# Nanobody substitutions against a MORN repeat protein

The target is a MORN repeat variant from Mucilaginibacter.

Target sequence: MKFIYTTFLIFVYCNSFGQKIPDYGLHKVRITDTDRTILAEIIPVNSNPDVQSTLTYYWYATNKVHTLQGGFSGRLLNGAYIETYLNHNNRTQGTFKKGLKDGTWKDWDEHGNLIQVVNWRNGIRSGIFSFFNPDGSLKESGEYRKNELDGPVVFHESRDSSRKIYYNNGKALEGKPRSLFDKVNIFKKKPKPGKGHA

Starting nanobody, numbered sequentially like the target: QVQLVESGGGLVQPGGSLRLSCAASGFPIGHYAVGWYRQAPGKQRELVARFAEGRPPKYADSVKGRFTISGDNAKNTVYLQMNSLKPEDTAVYYCNAGDRGEPGDDLAGEYWGQGTQVTVSS

The predicted pose of the binder on its target:
């Protein structure tokens, strides 16, 4: 229930008569599929963007969510996105921003166990990711930069064993990146016989 | 860049079996939805099977009970085990990978392999 005091009146006048306040029923869709239920928010009316040819857009039309790289032909998803299994357990949860995945995305298996957490920024994997075993223990973690693995990725092979693989722009390295001392060697550069490794 | 390489196709008699492999590089395959599509000469490309770790696999009705999709994250590889092969299974089989989130009913992901031929002939 809104206040009708002076504060509310000032806010109402400042927002002008043309302010669009979406009716949640008009901008929310529910889709029941054979294996899941989708609750999603969609862009109100306008669809106008300069699409980027390499990005995958999510959009709604004819009671379905569609995807297309570099385009769309319906109403872009925008806001909260929730998938549930038919047993009502969470399946996927995240946010869309004008058809592009944005923010933290979580996925679960049918038994309610978290499978992964991945961060997105404007349709691009960016930031920390974590992948989990069915028992809830961490299986793998690392960082994406512009859709590609970057830096150390830690694989937990068992409770007592883990390993790291270092990535640069999606390519696995043979070893650790060179140390800062190796990069700034002030004495001389060492010639390497044949092909070295880090 | 993401690269997908299929292998394991070939010529087989009806009733036989093949196992296709899709080896990925440039990303950990278990973080993606990965699937197999096939295209026979003169036909549209169609979904065969799609897999995302922790979720039930999807299969085309024509292959249910005969084909099994699975993944091996340690080898960064997805497999399609094809049993009880029929002449209508003859096609080029393509590995496909895309962002998680099942596309509605009709769209594949953005990464494709070059394909491997499967021929089932009596």
């Amino acid at each position: 229930m809104k206040f009708i005091y002076t504060t509310f009146l000032i806010f109402v006048y400042c927002n002008s008569f043309g302010q669009k306040i979406p009716d949640y029923g008009l901008h929310k869709v529910r889709i029941t599929d054979t294996d899941r239920t989708i609750l999603a928010e969609i862009i109100p009316v306008n669809s106008n963007p300069d699409v980027q040819s390499t990005l995958t857009y999510y959009w709604y039309a004819t009671n379905k969510v569609h995807t297309l790289q570099g385009g769309f032909s319906g109403r872009l998803l925008n806001g909260a996105y929730i998938e549930t299994y038919l047993n009502h357990n969470n399946r996927t949860q995240g946010t869309f921003k004008k058809g592009l995945k944005d923010g933290t995305w979580k996925d679960w298996d049918e038994h309610g166990n978290l499978i992964q957490v991945v961060n997105w920024r404007n349709g691009i994997r960016s930031g920390i990711f974590s992948f989990f075993n069915p028992d809830g223990s961490l299986k793998e973690s690392g960082e994406y930069r512009k859709n590609e693995l970057d830096g150390p990725v830690v694989f937990h092979e068992s409770r007592d064993s883990s390993r790291k693989i270092y990535y640069n722009n999606g390519k696995a390295l043979e070893g650790k990146p060179r140390s800062l001392f190796d990069k700034v060697n002030i004495f001389k550069k060492k010639p390497k016989p044949g092909k070295g490794h880090a | 860049q993401v690269q997908l390489v299929e292998s394991g196709g070939g010529l087989v008699q009806p009733g036989g079996s093949l196992r296709l492999s899709c080896a990925a590089s440039g990303f950990p395959i278990g973080h993606y939805a990965v699937g197999w599509y096939r295209q026979a000469p003169g036909k549209q490309r169609e979904l065969v099977a799609r897999f995302a770790e922790g979720r039930p696999p999807k299969y085309a009705d024509s292959v249910k009970g005969r084909f099994t999709i699975s993944g091996d994250n340690a080898k960064n590889t997805v497999y399609l085990q094809m049993n009880s092969l029929k002449p209508e299974d003859t096609a080029v089989y393509y590995c496909n990978a895309g962002d998680r989130g099942e596309p509605g009913d009709d769209l594949a992901g953005e990464y494709w392999g070059q394909g491997t031929q499967v021929t089932v002939s009596s």

Every structure and binding outcome here comes from computation, and none has been measured.

## The CDR1 and CDR3 contacts

What does G30R do in the binder's CDR1?

Result: The modelled interaction gets stronger, making this variant the incumbent. Glycine only grazes target Q116 and F131. In a shifted pose, arginine forms a salt bridge with target E140 and packs against it and F155. Its long stem and charged tip probably suit this mixed aromatic and acidic patch.

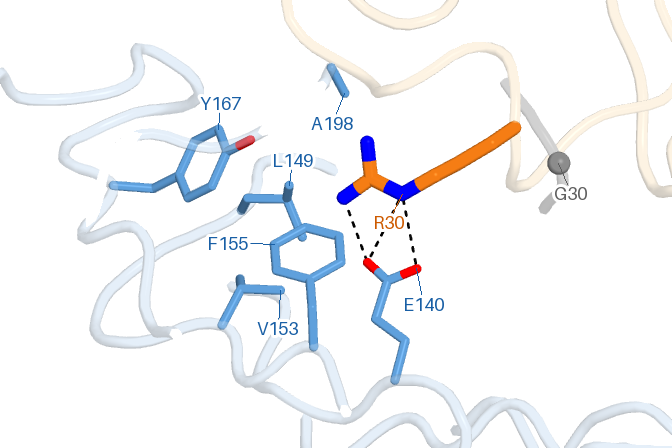
G30R near target E140 and F155, with the old side chain gray, the new one orange and target residues blue. In every panel, a dashed line is a polar contact in that particular model; the description keeps to bonds found in a majority of the models.

How does L107N fare in CDR3?

Result: Predicted binding is about the same, so the incumbent stays. Leucine rests against target V65, H66 and T67. Asparagine keeps only T67 but hydrogen-bonds to it, perhaps offsetting the lost packing.

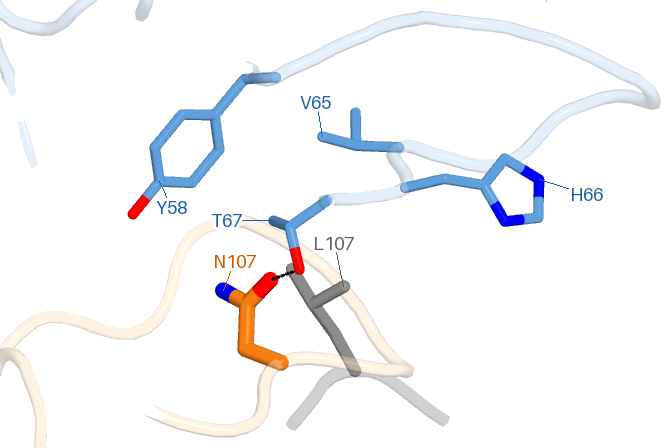
L107N beside target V65, H66 and T67.

What about D105P, also in CDR3?

Result: The calculation shows no clear preference, and the substitution is dropped. Aspartate lies near the like-charged target D35, whereas proline just brushes R36. Any relief from repulsion may be cancelled in CDR1, where binder H31 stops packing on target Y144 and Y32 loses its hydrogen bond to target R125.

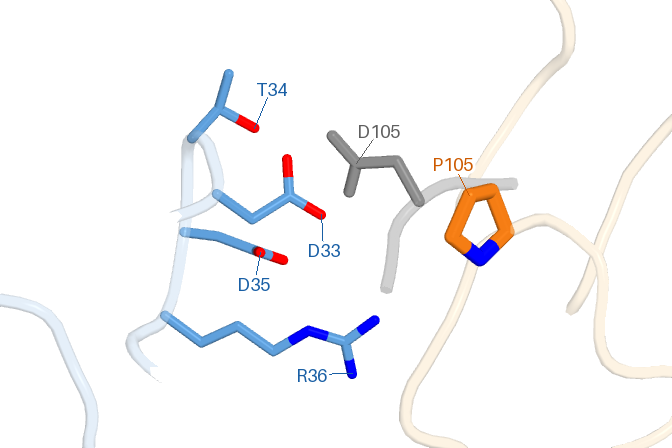
D105P near target D35 and R36.

What happens when R30K in CDR1 accompanies G101E in CDR3?

Result: The pair is strongly disfavored by the calculation and discarded. In the incumbent, R30 bridges to target E140, and G101 lies lightly against target E83, T92 and D107. A glutamate could be repelled there, but the variant has no reliable pose to inspect, and neither substitution can be singled out.

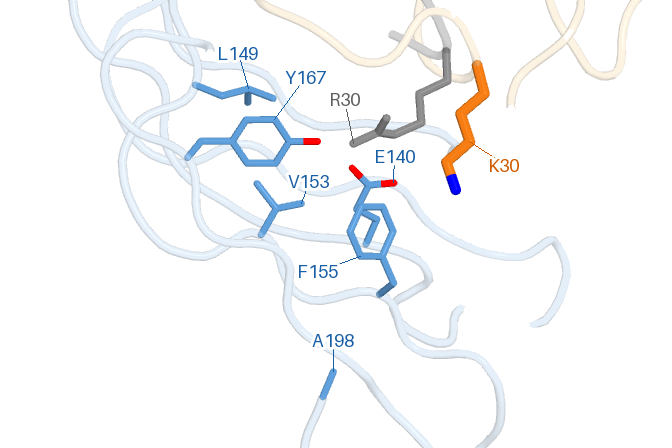
The R30K site, with target E140 and F155.

How do H31L in CDR1 and L107H in CDR3 perform together?

Result: This variant is predicted to bind more weakly and is set aside. H31 packs against target F129, F131 and Y144 and hydrogen-bonds to E140 and Y144. Leucine, with no polar atoms in its side chain, keeps only F129. H107 retains just target T67, and binder Y32 loses its hydrogen bond to target R125. These losses seem to outweigh a new salt bridge from binder E102 to target K101.

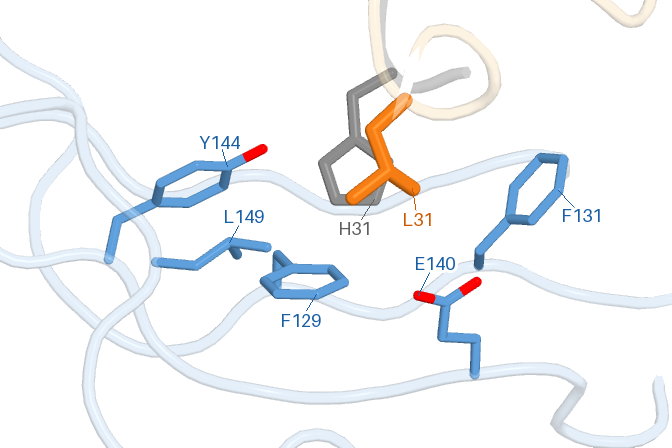
H31L among target F129, F131, E140 and Y144.

Where does the CDR1 pair R30F and Y32H lead?

Result: The modelled interaction gets much weaker, and the incumbent stands. Phenylalanine cannot replace arginine's salt bridge to target E140 and finds no lasting partner. H32 hardly reaches target R125, which tyrosine both packs against and hydrogen-bonds to. The pose also moves, so either substitution or both could be responsible.

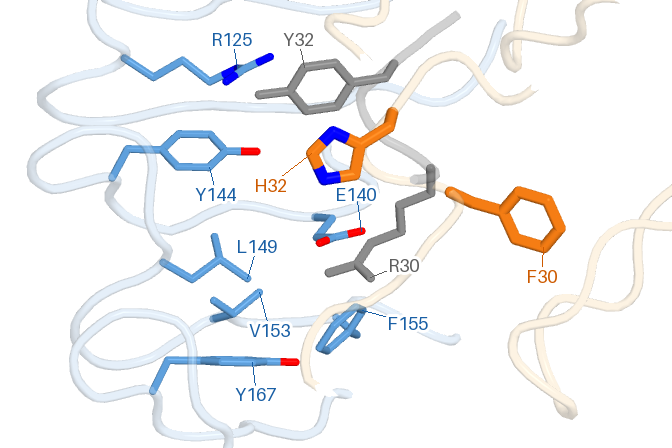
R30F and Y32H, with target R125, E140 and F155.

## CDR2 and the other loops

What follows from G54R in CDR2?

Result: The calculation favors it, and it joins R30 in the incumbent. Glycine has no consistent contact. Arginine forms a salt bridge with target D109, hydrogen-bonds to the backbone of N113, L114 and F132, and packs against I115 and P134. Its branched tip can donate several hydrogen bonds at once, which likely suits this cluster of acceptors.

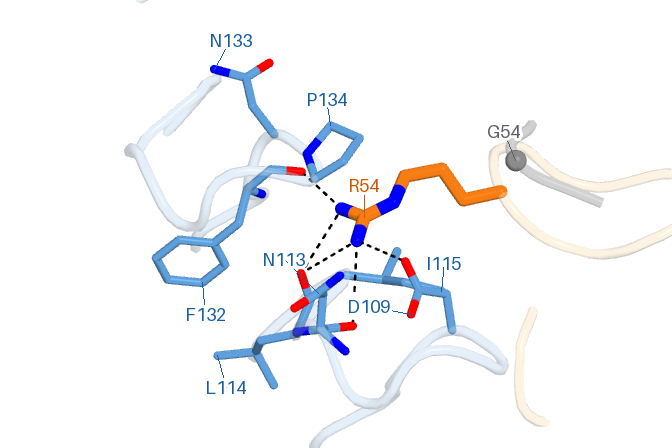
G54R with target D109, N113, L114, I115, F132 and P134.

What does P28F change in CDR1?

Result: Predicted binding hardly moves, and proline is kept. Proline touches target L149, while phenylalanine also reaches V153, F155 and Y167. However, the pose shifts, and binder R30 leaves target F155 for F131 as H31 leaves target L149. The ring may simply take over surface its neighbors already cover.

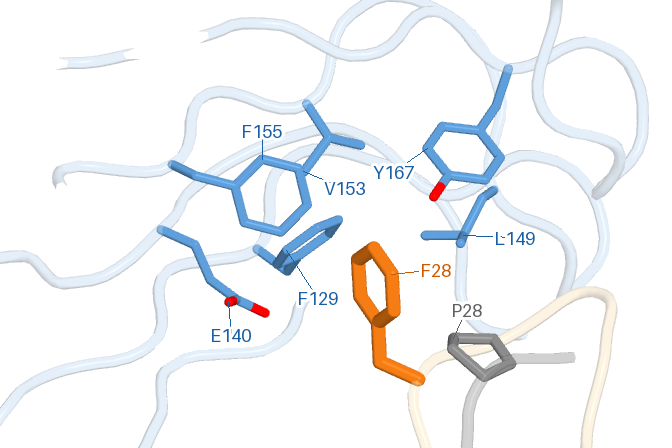
P28F near target L149, V153, F155 and Y167.

And P28L in CDR1 combined with D105P in CDR3?

Result: The variant is computed to be level with the incumbent and is not adopted. Leucine adds target F155 to the L149 contact, but binder R30 again loses F155 in a shifted pose. P105 gives up both a repulsion from target D35 and a salt bridge with target R91. Gains and losses plausibly balance.

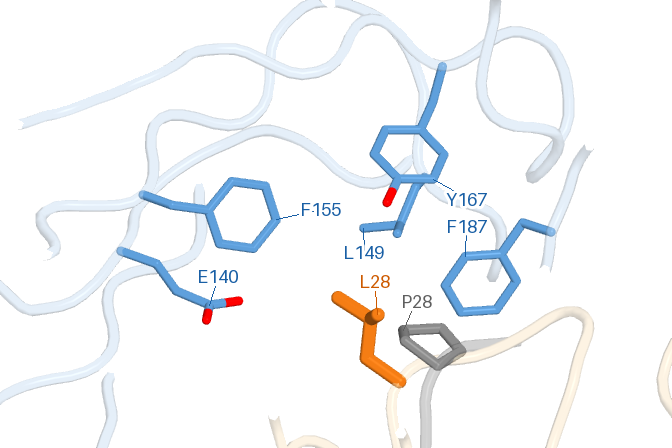
P28L beside target L149 and F155.

How does CDR3 respond to R100Q with E102I?

Result: The modelled interaction is essentially unchanged, so neither carries forward. Glutamine preserves arginine's hydrogen bond to target Q116 but loses the packing on I115 and Q116. Isoleucine trades glutamate's hydrogen bond and packing with target Y58 for packing on Y81. Neither original charge appears essential in this pose.

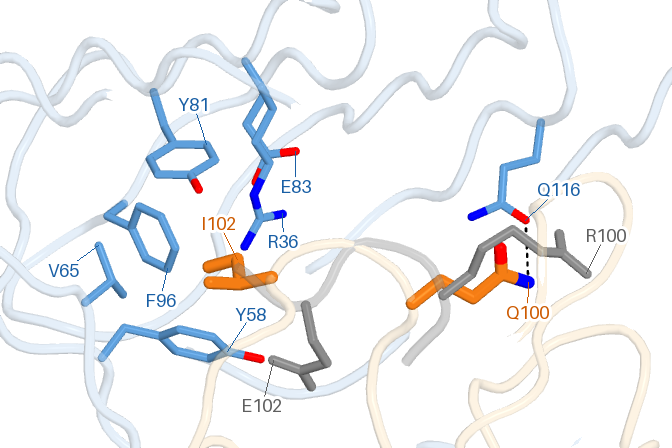
R100Q and E102I, with target Y58, Y81 and Q116.

What is the effect of R55H in CDR2?

Result: Weaker binding is predicted, and arginine stays. Although close to the positive target R91, it hydrogen-bonds to that residue's backbone and to Y85, and forms a salt bridge with target D107. Histidine only skims target Y85, W108 and I115. Shorter and mostly uncharged, it probably cannot sustain this network.

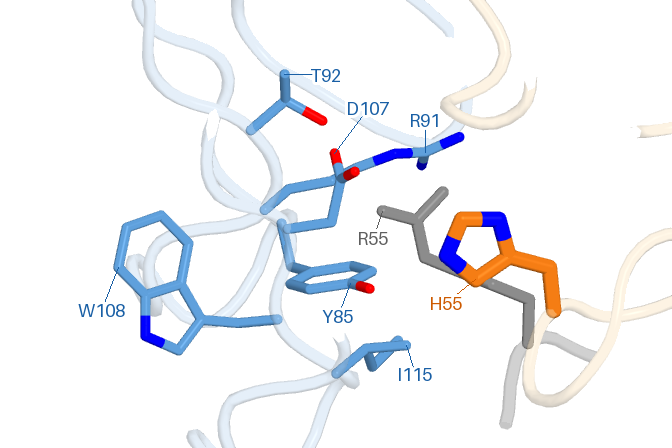
R55H among target Y85, R91, D107 and I115.

## CDR3 and the adjoining CDR2 contacts

What comes of E102G and E110D in CDR3?

Result: This variant is predicted to bind much more tightly and becomes the incumbent. Position 102 exchanges its contact with target Y58 for a backbone hydrogen bond to target D107. Position 110 gives up a salt bridge with target R125 to pack against T56 and Q69 and hydrogen-bond to T56.

The pose shifts, and binder R54, R55 and R100 find new hydrogen bonds to target N133, W108 and Q116 respectively, though R54 loses N113. A flexible glycine and a shorter acid may let the loop settle better, but their contributions cannot be separated.

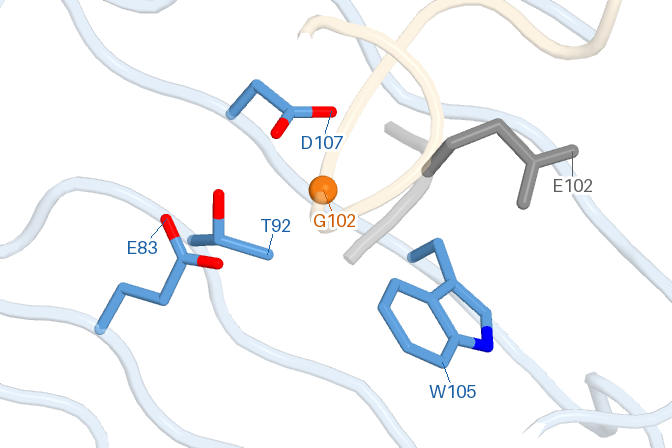
E102G near target E83, T92, W105 and D107, with the old binder laid onto the new pose.

What does D99Q do in the same loop?

Result: The calculation rates it about equally, and aspartate remains. D99 forms salt bridges with target K101 and R125, hydrogen-bonds to Y58 and packs against W120. Glutamine keeps only the W120 contact. The contacts do not explain why this costs so little.

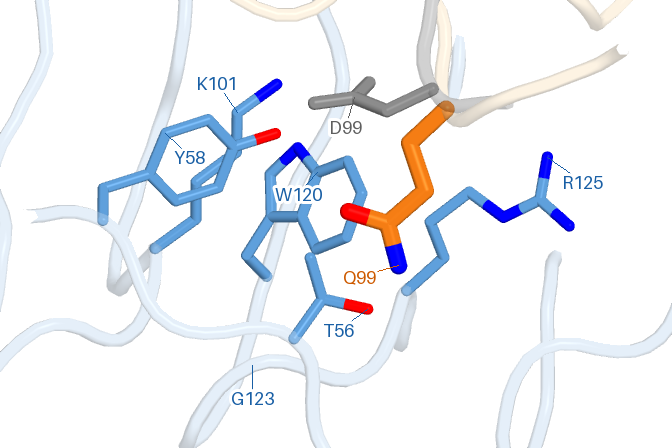
D99Q with target Y58, K101, W120 and R125.

How do the CDR3 neighbors P103F and G104Y fare?

Result: The modelled interaction gets far weaker, and both are dropped. Proline nestles against target Y58, Y81 and W105, whereas phenylalanine only brushes R36 and R91. Glycine scarcely meets target Y58, while tyrosine packs against R36 and hydrogen-bonds to Y81 and E83. Those gains evidently do not compensate, perhaps because two bulky rings reshape a loop built on proline and glycine.

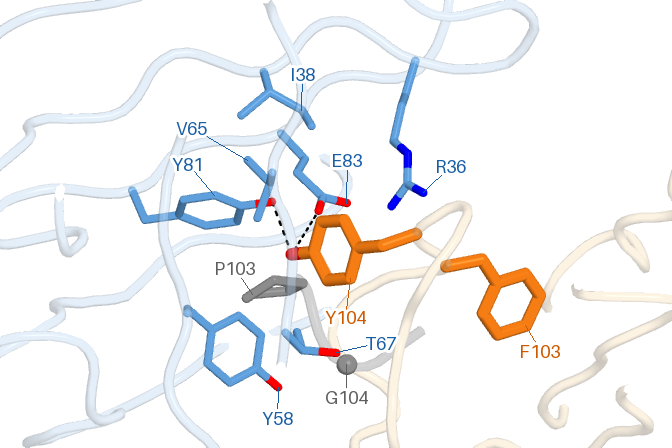
P103F and G104Y near target R36, Y58, Y81 and E83, with the old binder laid onto the new pose.

What about R54N in CDR2 with R100Y in CDR3?

Result: The calculation strongly disfavors the pair, leaving the incumbent in place. N54 still touches target I115 but loses the D109 salt bridge and the hydrogen bonds to the target backbone. Y100 keeps its packing and backbone hydrogen bond with target Q116, but loses the other hydrogen bond there and the F131 contact. Given the earlier G54R result, losing R54 probably matters, though R100Y may contribute.

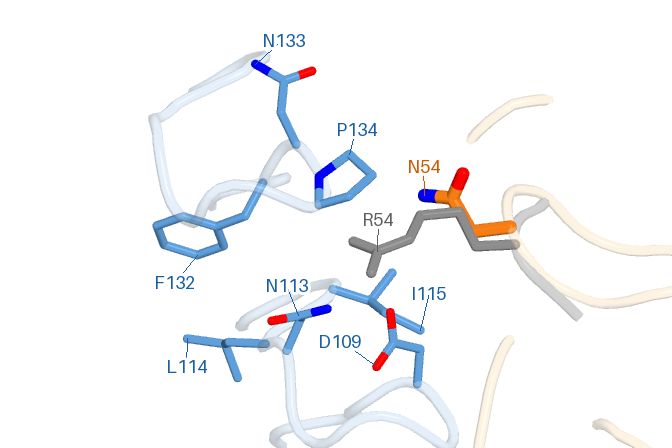
R54N with target D109, L114, I115, F132 and N133.

## What the target asks of a binder

The best design carries G30R, G54R, E102G and E110D. It has a confidently modelled interface and is predicted to bind much more tightly than the starting nanobody.

Final sequence: QVQLVESGGGLVQPGGSLRLSCAASGFPIRHYAVGWYRQAPGKQRELVARFAERRPPKYADSVKGRFTISGDNAKNTVYLQMNSLKPEDTAVYYCNAGDRGGPGDDLAGDYWGQGTQVTVSS

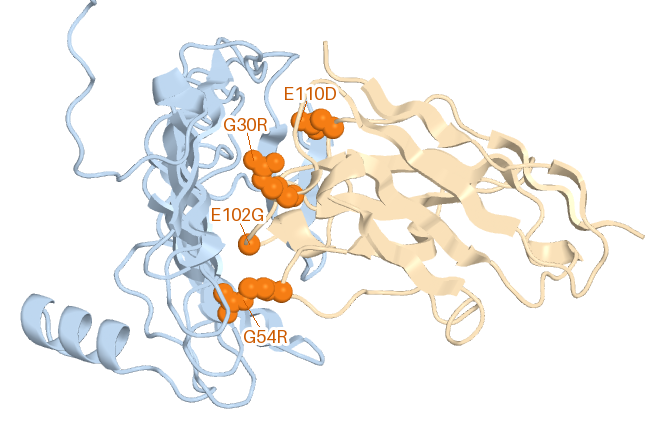
The final complex, with the target pale blue, the binder pale orange and the side chains that differ from the start as orange spheres.

The predictions favor long, positive side chains that reach the target's acids while packing against nearby residues: binder R30 at target E140, R54 at D109 and R55 at D107. Each is supported by a single substitution. Evidence from paired changes also favors keeping the polar rings H31 and Y32, facing target Y144 and R125.

In CDR3, the calculation prefers G102 together with D110, and the compact P103 and G104, with proline against the target's aromatic residues. The substitutions tried at binder positions 28, 99 and 105, along with L107N, bring no predicted gain. The predictions argue against shortening the CDR2 arginines, stripping polar groups from CDR1, or putting bulky rings at both 103 and 104.